A single tyrosine, the only aromatic residue of the site, stood among exposed leucines on the target, a DUF2285 domain-containing protein from Paracoccus. Charged side chains and an N-terminal loop bordered this hydrophobic surface, against which a 66-residue minibinder laid two of its helices. All structures and binding effects described here were computed from modelled interfaces, and none was measured.

Target sequence: MQRLPLIENREPAMAREFQDQPPAGDEPTSYDKEQLTLYLRLLDADRDGAGWQEAFEIIFGIDPSEHPERAEKVFTSHLDRAKWLASSGYLELLIAGRG

Starting binder sequence: SKEERLERFKKTLYWFYENMMKNAPEGLKDEAREAFIEILEEVKEDYADDEEAVEVIEDVIEDVQQ

A model of the two together, with the target as the first chain:
Amino acid sequence: MQRLPLIENREPAMAREFQDQPPAGDEPTSYDKEQLTLYLRLLDADRDGAGWQEAFEIIFGIDPSEHPERAEKVFTSHLDRAKWLASSGYLELLIAGRG
Amino acid sequence: SKEERLERFKKTLYWFYENMMKNAPEGLKDEAREAFIEILEEVKEDYADDEEAVEVIEDVIEDVQQ
């Protein structure tokens, strides 16, 4: 059964870099804007029920078995951030901007 | 297949939109819709050379603006 992310993504014009964890904060950041496609692919994989190792390799392009504890931390922190953005993250800017 | 992956992606885009709209305060629904559109415009740039993905993204953008 195919459960993996929806579409292949080519790297944007610049090399795409990611951090082990998205920067902390209660508002969306420039990092979050750069990683919007990655976040959507993570949400798609999560909604599809894909195993995290398979999703990680496809989405991040790195073999998770080389550093499995680090890879899992990268995967879960970015998925958590994506879920926050989908539920409330962008509203924090809207709420803060209402003066 | 690519068609199946695009259809799943489209459903995920709607899921994302519905979550933003569900959680947006009543006075901010229009702003939340615009923020979603801006998100998809950014994502569309990542798929600029994939006409089918762009079409899916544009279809969702057009649909939420009705």

The binder's first helix placed Phe9, Leu13 and Phe16 on target Leu40, and Met20 on the tyrosine, Tyr90. Its second helix crossed target Leu36 and Thr37. Each round made replacements in the template, the best binder found up to that point.

## Round 1: Gly27 and Leu28

With Gly27 to Asp and Leu28 to Asn, predicted affinity was compromised. In the loop after the first helix, Leu28 had rested against target Arg98, which Gly27 grazed. Asp27 found no lasting partner, and Asn28 lay on target Leu91, a hydrophobic neighbour that may have suited an amide poorly.

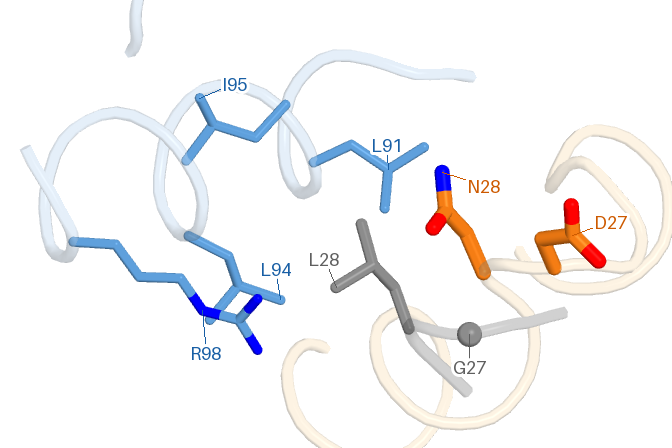
Leu28 to Asn and Gly27 to Asp near target Leu91 and Arg98, with old side chains gray, new ones orange and target residues blue. These views use one predicted model apiece and draw its polar contacts as dashes; the description keeps to bonds found in a majority of the models.

## Round 2: Arg8 and Asp49

The modelled affinity of the Arg8 to Asn and Asp49 to Met variant stayed about level with the template, which was retained. Salt bridges from Arg8 to target Asp44 and from Asp49 to target Arg10 disappeared, suggesting that these peripheral ion pairs contributed little.

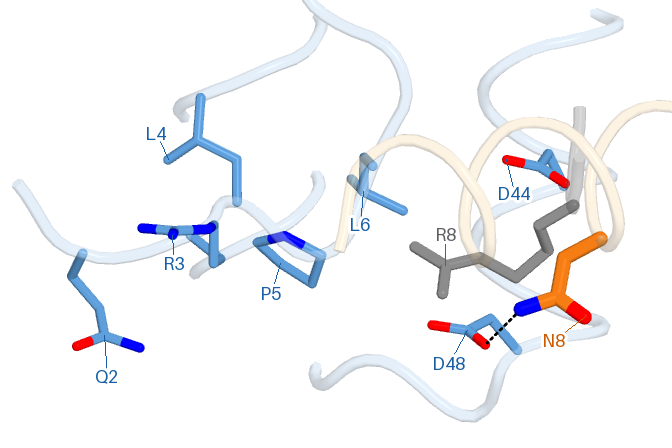
Arg8 to Asn near target Asp44 and Asp48.

## Round 3: Phe16 and Gly27

Relative to the template, Phe16 to Lys with Gly27 to Ala was predicted to bind far worse. The variant could not be placed reliably. Phe16 had sat among target Leu40, Leu43, Leu85 and Ala86, where burying a charge would plausibly be costly, although the loop replacement may have contributed.

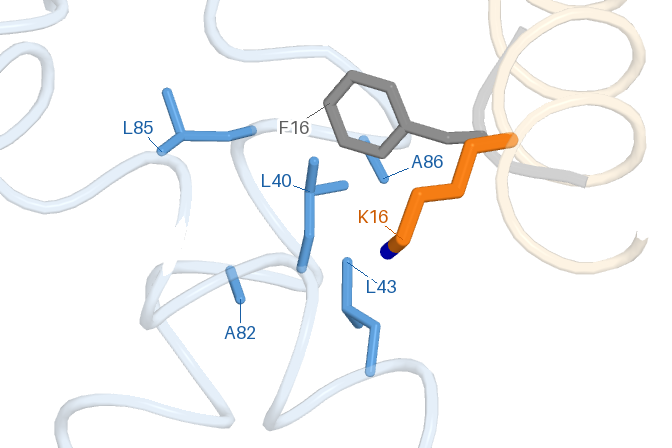
Phe16 to Lys, laid onto the template's pose, among target Leu40, Leu43, Leu85 and Ala86.

## Round 4: Arg8 and Leu13

For Arg8 to Gln with Leu13 to Lys, computed affinity was severely compromised, and no dependable binding geometry emerged. Since position 8 had already tolerated an amide, the likelier cause was the charge at position 13, where leucine had covered target Leu40.

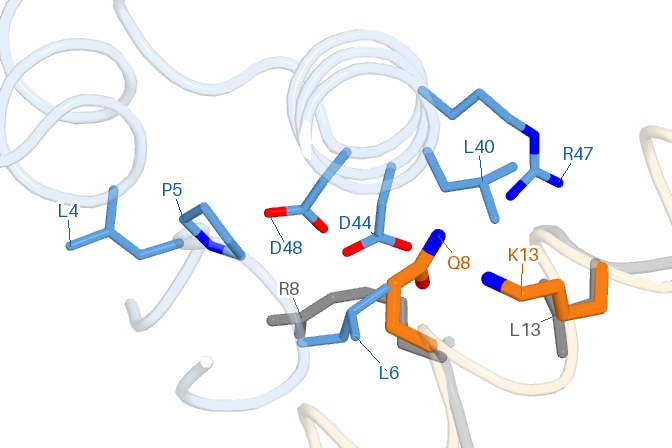
Arg8 to Gln and Leu13 to Lys, superposed on the template's pose, near target Leu40 and Asp44.

## Round 5: Thr12 and Ile39

The predicted affinity of the Thr12 to Leu and Ile39 to Trp variant sank far below the template's, and its placement was uncertain. Thr12 had hydrogen-bonded to target Asp44 and Arg47, while Ile39 lay against target Leu36 and Tyr90. Losing the hydroxyl, or crowding either position, could have been responsible.

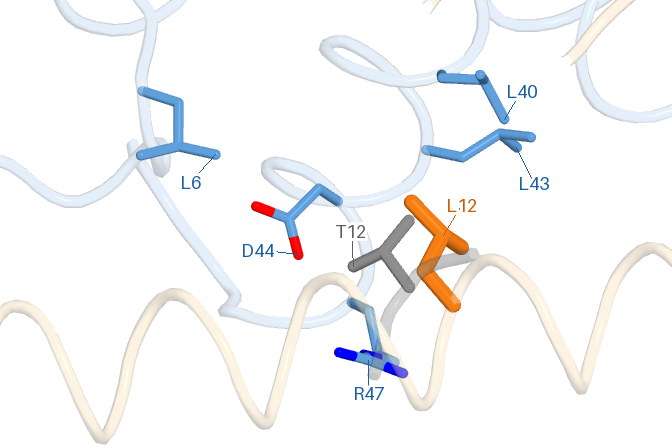
Thr12 to Leu near target Leu43, Asp44 and Arg47.

## Round 6: Arg5 and Asn19

Relative to the template, Arg5 to Glu with Asn19 to Gln was expected to bind better, and both were carried forward. Arg5 had lain on target Pro5 and Leu6, whereas Glu5 only brushed target Leu4. Asn19 had scarcely reached target Ala86, against which the longer Gln19 now settled. That reach may have helped, though the replacements were not separated, and binder Leu6 and Tyr47 both lost contact with target Ile7.

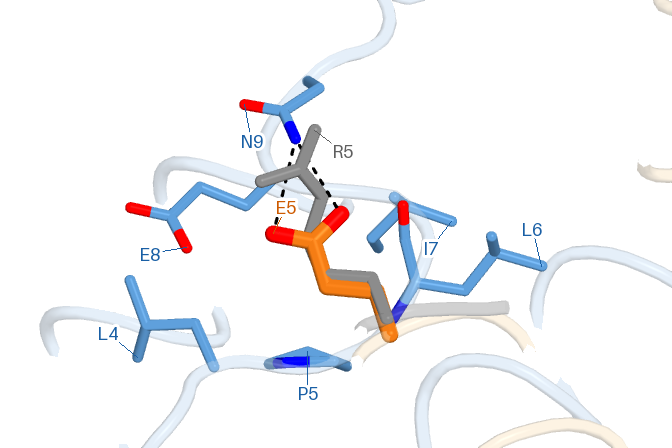
Arg5 to Glu near target Leu4, Pro5 and Leu6.

## Round 7: Lys2 and Glu52

With Lys2 to Arg and Glu52 to Leu, predicted affinity improved, and this variant became the template. Neither original residue had held a steady contact. Leu52, in the third helix, still had none, and Arg2 approached the like charge of target Arg10, so direct contacts did not explain the gain. Elsewhere, binder Phe9 and Tyr47 gained packing against target Ile7, and binder Met20 against target Ala86, perhaps through a small shift in seating.

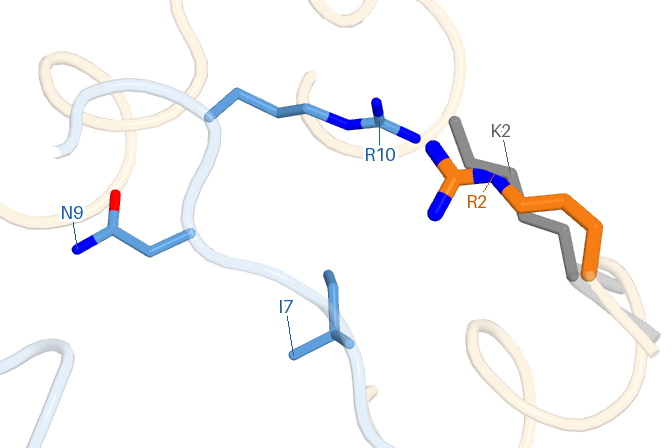
Lys2 to Arg near target Ile7, Asn9 and Arg10.

## Round 8: Glu4 and Arg8

The computed affinity of the Glu4 to Arg and Arg8 to Glu variant remained close to the template's, and neither was kept. Position 4, previously free, skimmed target Gln2 and Pro5. Position 8 traded a salt bridge with target Asp48 for one with target Arg47, so this mixed-charge rim apparently accommodated either sign.

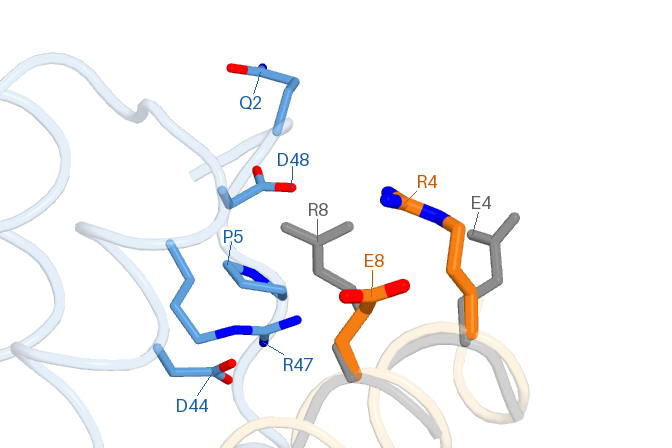
Arg8 to Glu and Glu4 to Arg near target Pro5, Arg47 and Asp48.

## Round 9: Leu6 and Ala35

Compared with the template, Leu6 to Ala with Ala35 to Leu was predicted to bind worse. Binder position 6 remained marginal. Leu35 reached target Tyr90 and Leu94, as alanine had not, but binder Met20 lost its packing against target Tyr90 and Ala86. The added bulk may have displaced more useful contacts.

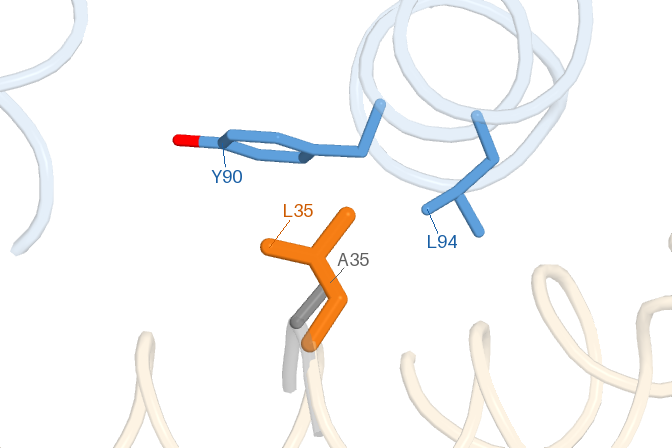
Ala35 to Leu beside target Tyr90 and Leu94.

## Round 10: Lys11 and Glu42

For Lys11 to Gly with Glu42 to Ile, modelled affinity was reduced. Ile42 kept the glutamate's contact with target Leu36 but gave up its salt bridge to target Lys33. Position 11 merely grazed target Arg47 in both designs, yet glycine tends to destabilize helices, so either replacement could have mattered.

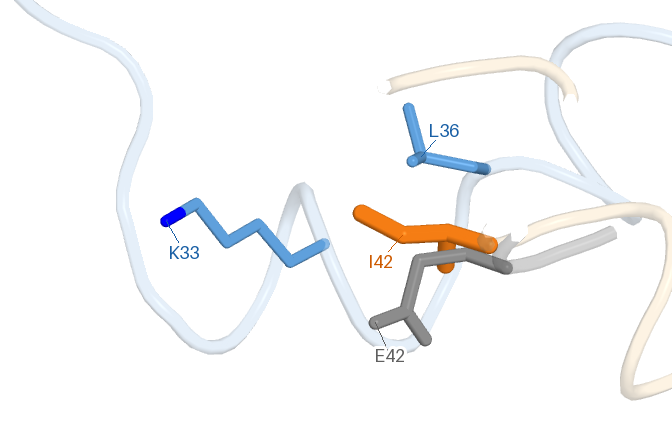
Glu42 to Ile beside target Lys33 and Leu36.

## Round 11: Trp15 and Asp50

The expected affinity of the Trp15 to Ile and Asp50 to Asn variant fell far below the template's. The broad indole had spanned target Leu43, Arg47 and Ala86, of which isoleucine reached only Arg47. In the loop after the second helix, neutral Asn50 lost the aspartate's salt bridge to target Arg10. Both losses plausibly contributed.

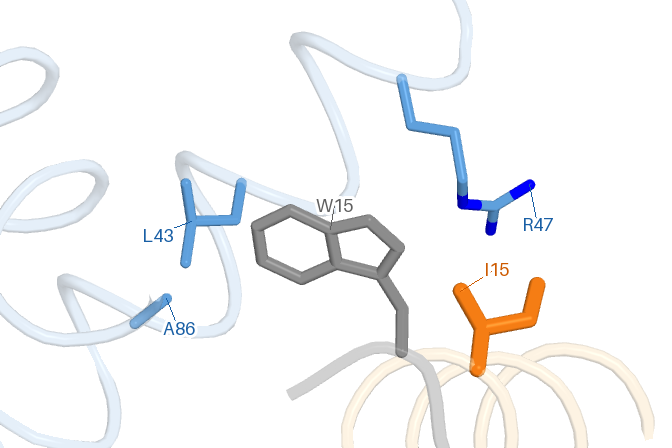
Trp15 to Ile near target Leu43, Arg47 and Ala86.

## Round 12: Glu5 and Phe9

Relative to the template, Glu5 to Asn with Phe9 to Trp was computed to bind worse. Glu5, which in this template rested on target Pro5 and Leu6, gave way to a disengaged asparagine. Trp9 met target Asp44 instead of target Ile7 and Leu40, suggesting that the larger ring did not fit the phenylalanine's hydrophobic seat.

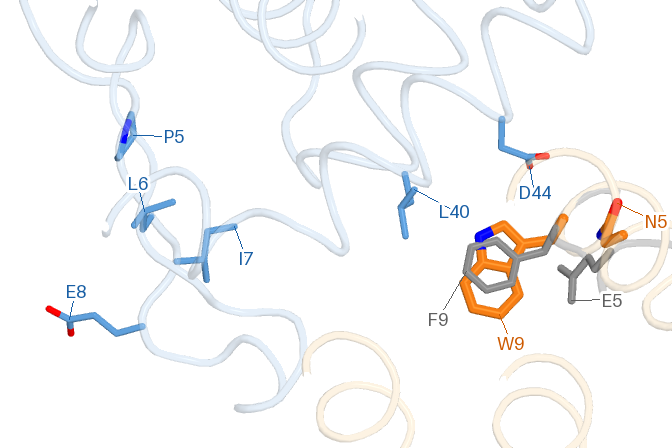
Glu5 to Asn and Phe9 to Trp near target Pro5, Ile7, Leu40 and Asp44.

## Round 13: Lys11 and Phe16

With Lys11 to Asn and Phe16 to Trp, predicted affinity was compromised. Position 11 stayed peripheral, and Trp16 retained the phenylalanine's partners. However, binder Gln19 and Met20 no longer packed against target Ala86, as though the bulkier ring had propped up that end of the helix.

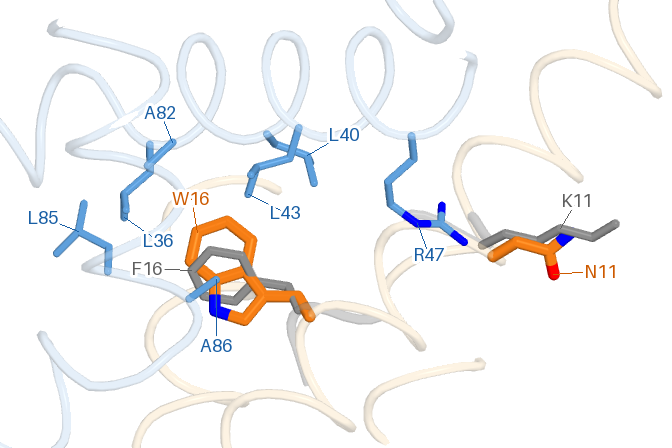
Phe16 to Trp and Lys11 to Asn near target Leu40, Leu43, Arg47 and Ala86.

## Round 14: Phe9 and Glu31

The modelled affinity of the Phe9 to Leu and Glu31 to Ala variant dropped far below the template's. Ala31 preserved contact with target Leu94, whereas Leu9 touched target Leu6 and Ile7 without reaching Leu40 as phenylalanine had. Binder Glu5 and Thr12 also lost packing, which pointed tentatively to a disturbed first helix.

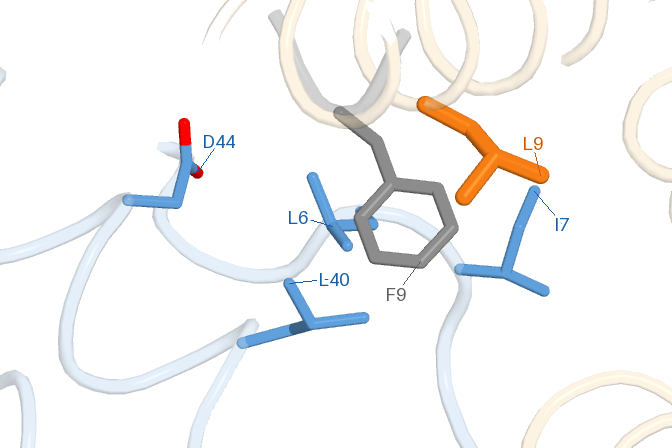
Phe9 to Leu near target Leu6, Ile7 and Leu40.

## Round 15: Glu7 and Glu51

Relative to the template, Glu7 to Gln with Glu51 to Pro was predicted to bind about the same, and was not adopted. Neither position engaged the target steadily before or after. Proline was probably tolerated because position 51 began the third helix, where no backbone amide hydrogen is needed for helical bonding.

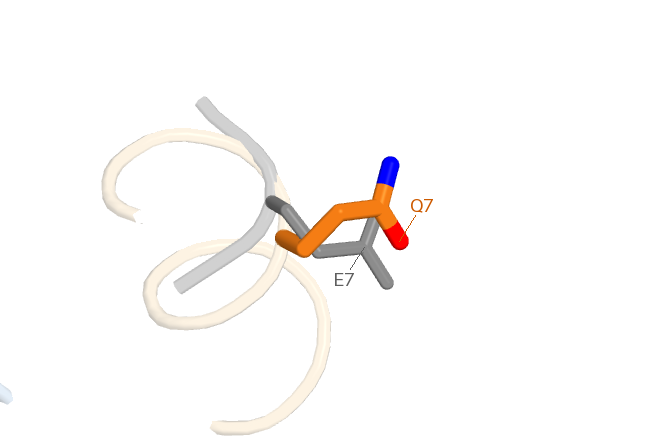
Glu7 to Gln, with no target residue near enough to be drawn.

## Round 16: Met20 and Asp46

For Met20 to Val with Asp46 to Val, computed affinity was greatly diminished, and the complex had no trustworthy arrangement. Met20 had contacted target Tyr90 and Ala86, sharing a backbone hydrogen bond with the latter, while Asp46 had hydrogen-bonded to target Thr37. Valine offers neither methionine's reach nor aspartate's polarity, and either deficit could have been responsible.

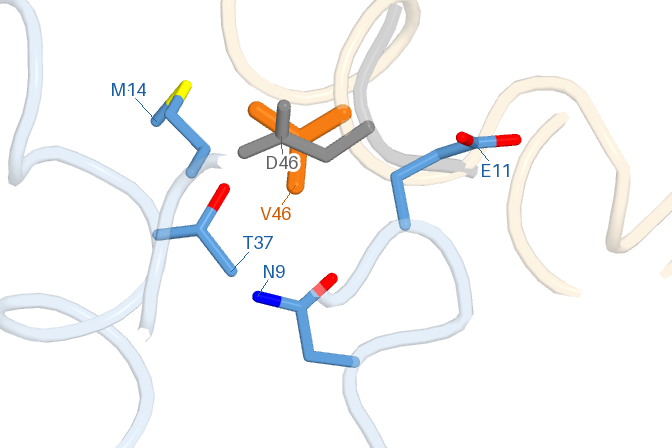
Asp46 to Val, laid onto the template's pose, near target Asn9 and Thr37.

## Round 17: Tyr47 and Asp49

The predicted affinity of the Tyr47 to Leu and Asp49 to Asn variant stayed roughly level, leaving the template unchanged. Leu47 kept target Ile7, Asn9 and Thr37 but lost the tyrosine's contacts with target Arg10 and Glu8, including a hydrogen bond to the Glu8 backbone. Position 49 remained marginal, and binder Phe9 left target Leu40. The remaining packing apparently sufficed.

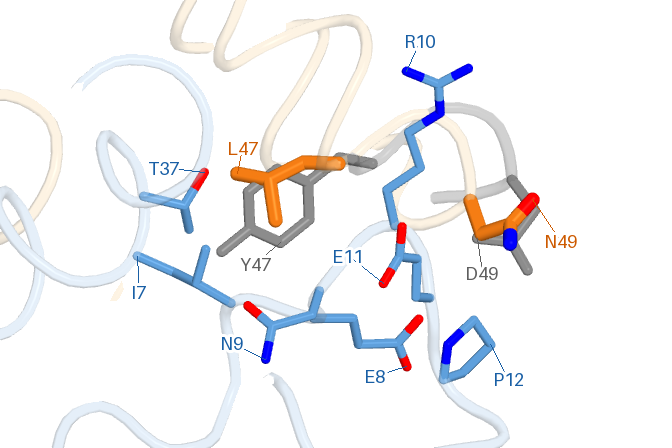
Tyr47 to Leu and Asp49 to Asn near target Ile7, Glu8, Arg10 and Thr37.

## Round 18: Glu5 and Phe9

Compared with the template, Glu5 to His with Phe9 to Val was expected to bind far worse. His5 exchanged packing on target Pro5 and Leu6 for glancing contacts, and Val9 kept target Ile7 but not Leu40. Binder Arg8, Phe16 and Met20 also lost packing, suggesting that the helix was less well seated along its length.

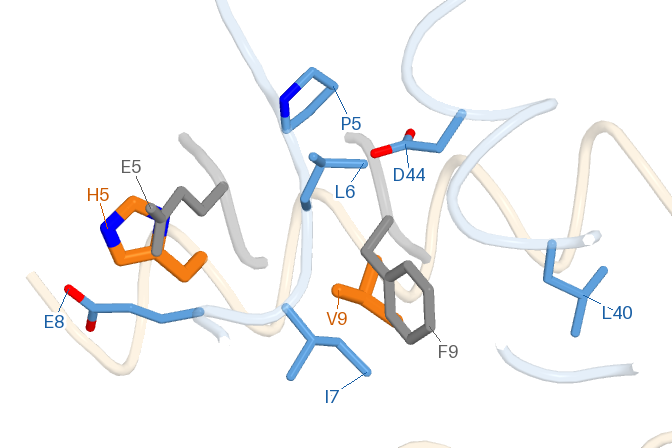
Glu5 to His and Phe9 to Val near target Leu6, Ile7 and Leu40.

## Round 19: Asp46 and Asp50

With Asp46 to Val and Asp50 to Asn, predicted affinity was severely compromised. Val46 touched target Thr37 without the former hydrogen bond, and Asn50 bonded to the backbone of target Glu8 in place of the salt bridge to target Arg10. Both aspartates may have served as polar anchors, although neither was ever replaced alone.

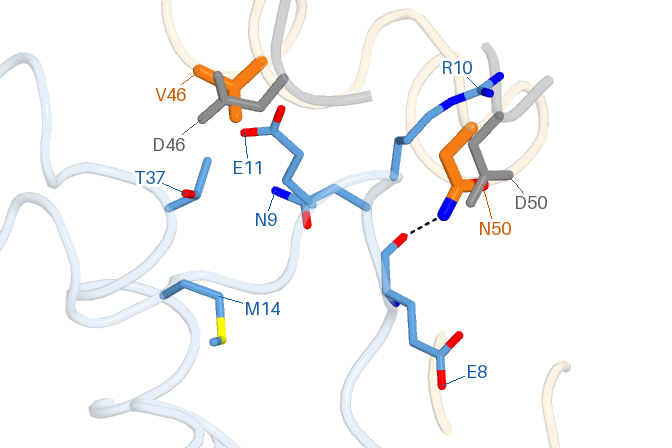
Asp46 to Val and Asp50 to Asn near target Glu8, Arg10 and Thr37.

## The resulting design

The best design was the template from round 7, carrying Lys2 to Arg, Arg5 to Glu, Asn19 to Gln and Glu52 to Leu. Its interface was modelled with confidence, and it was predicted to bind far better than the starting binder.

Final binder sequence: SREEELERFKKTLYWFYEQMMKNAPEGLKDEAREAFIEILEEVKEDYADDELAVEVIEDVIEDVQQ

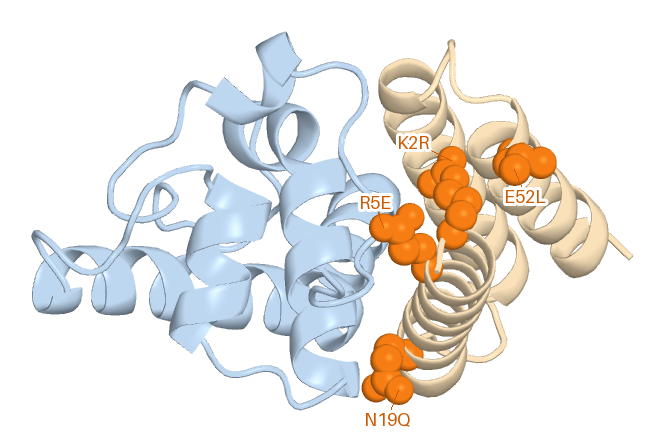
The whole final complex, with the target pale blue, the binder pale orange and side chains differing from the start as orange spheres.

Because replacements came in pairs, preferences at single positions remained inferences. The predictions favored a first helix with phenylalanine at 9 and 16, leucine at 13 and tryptophan at 15, covering the surface around target Leu40 and Leu43. They also favored a small hydrogen-bonding threonine at 12, and the long side chains of Gln19 and Met20 beside target Ala86. Further along the binder, they favored hydrophobic Leu28 and Ile39, with acids at 42, 46 and 50 facing target Lys33, Thr37 and Arg10, respectively. Binder positions 8 and 49 accepted varied chemistry, and 47 accepted leucine. The predictions disfavored lysine in the hydrophobic centre, larger or smaller residues at 9, extra bulk at 16, 35 or 39, and removal of those acidic anchors.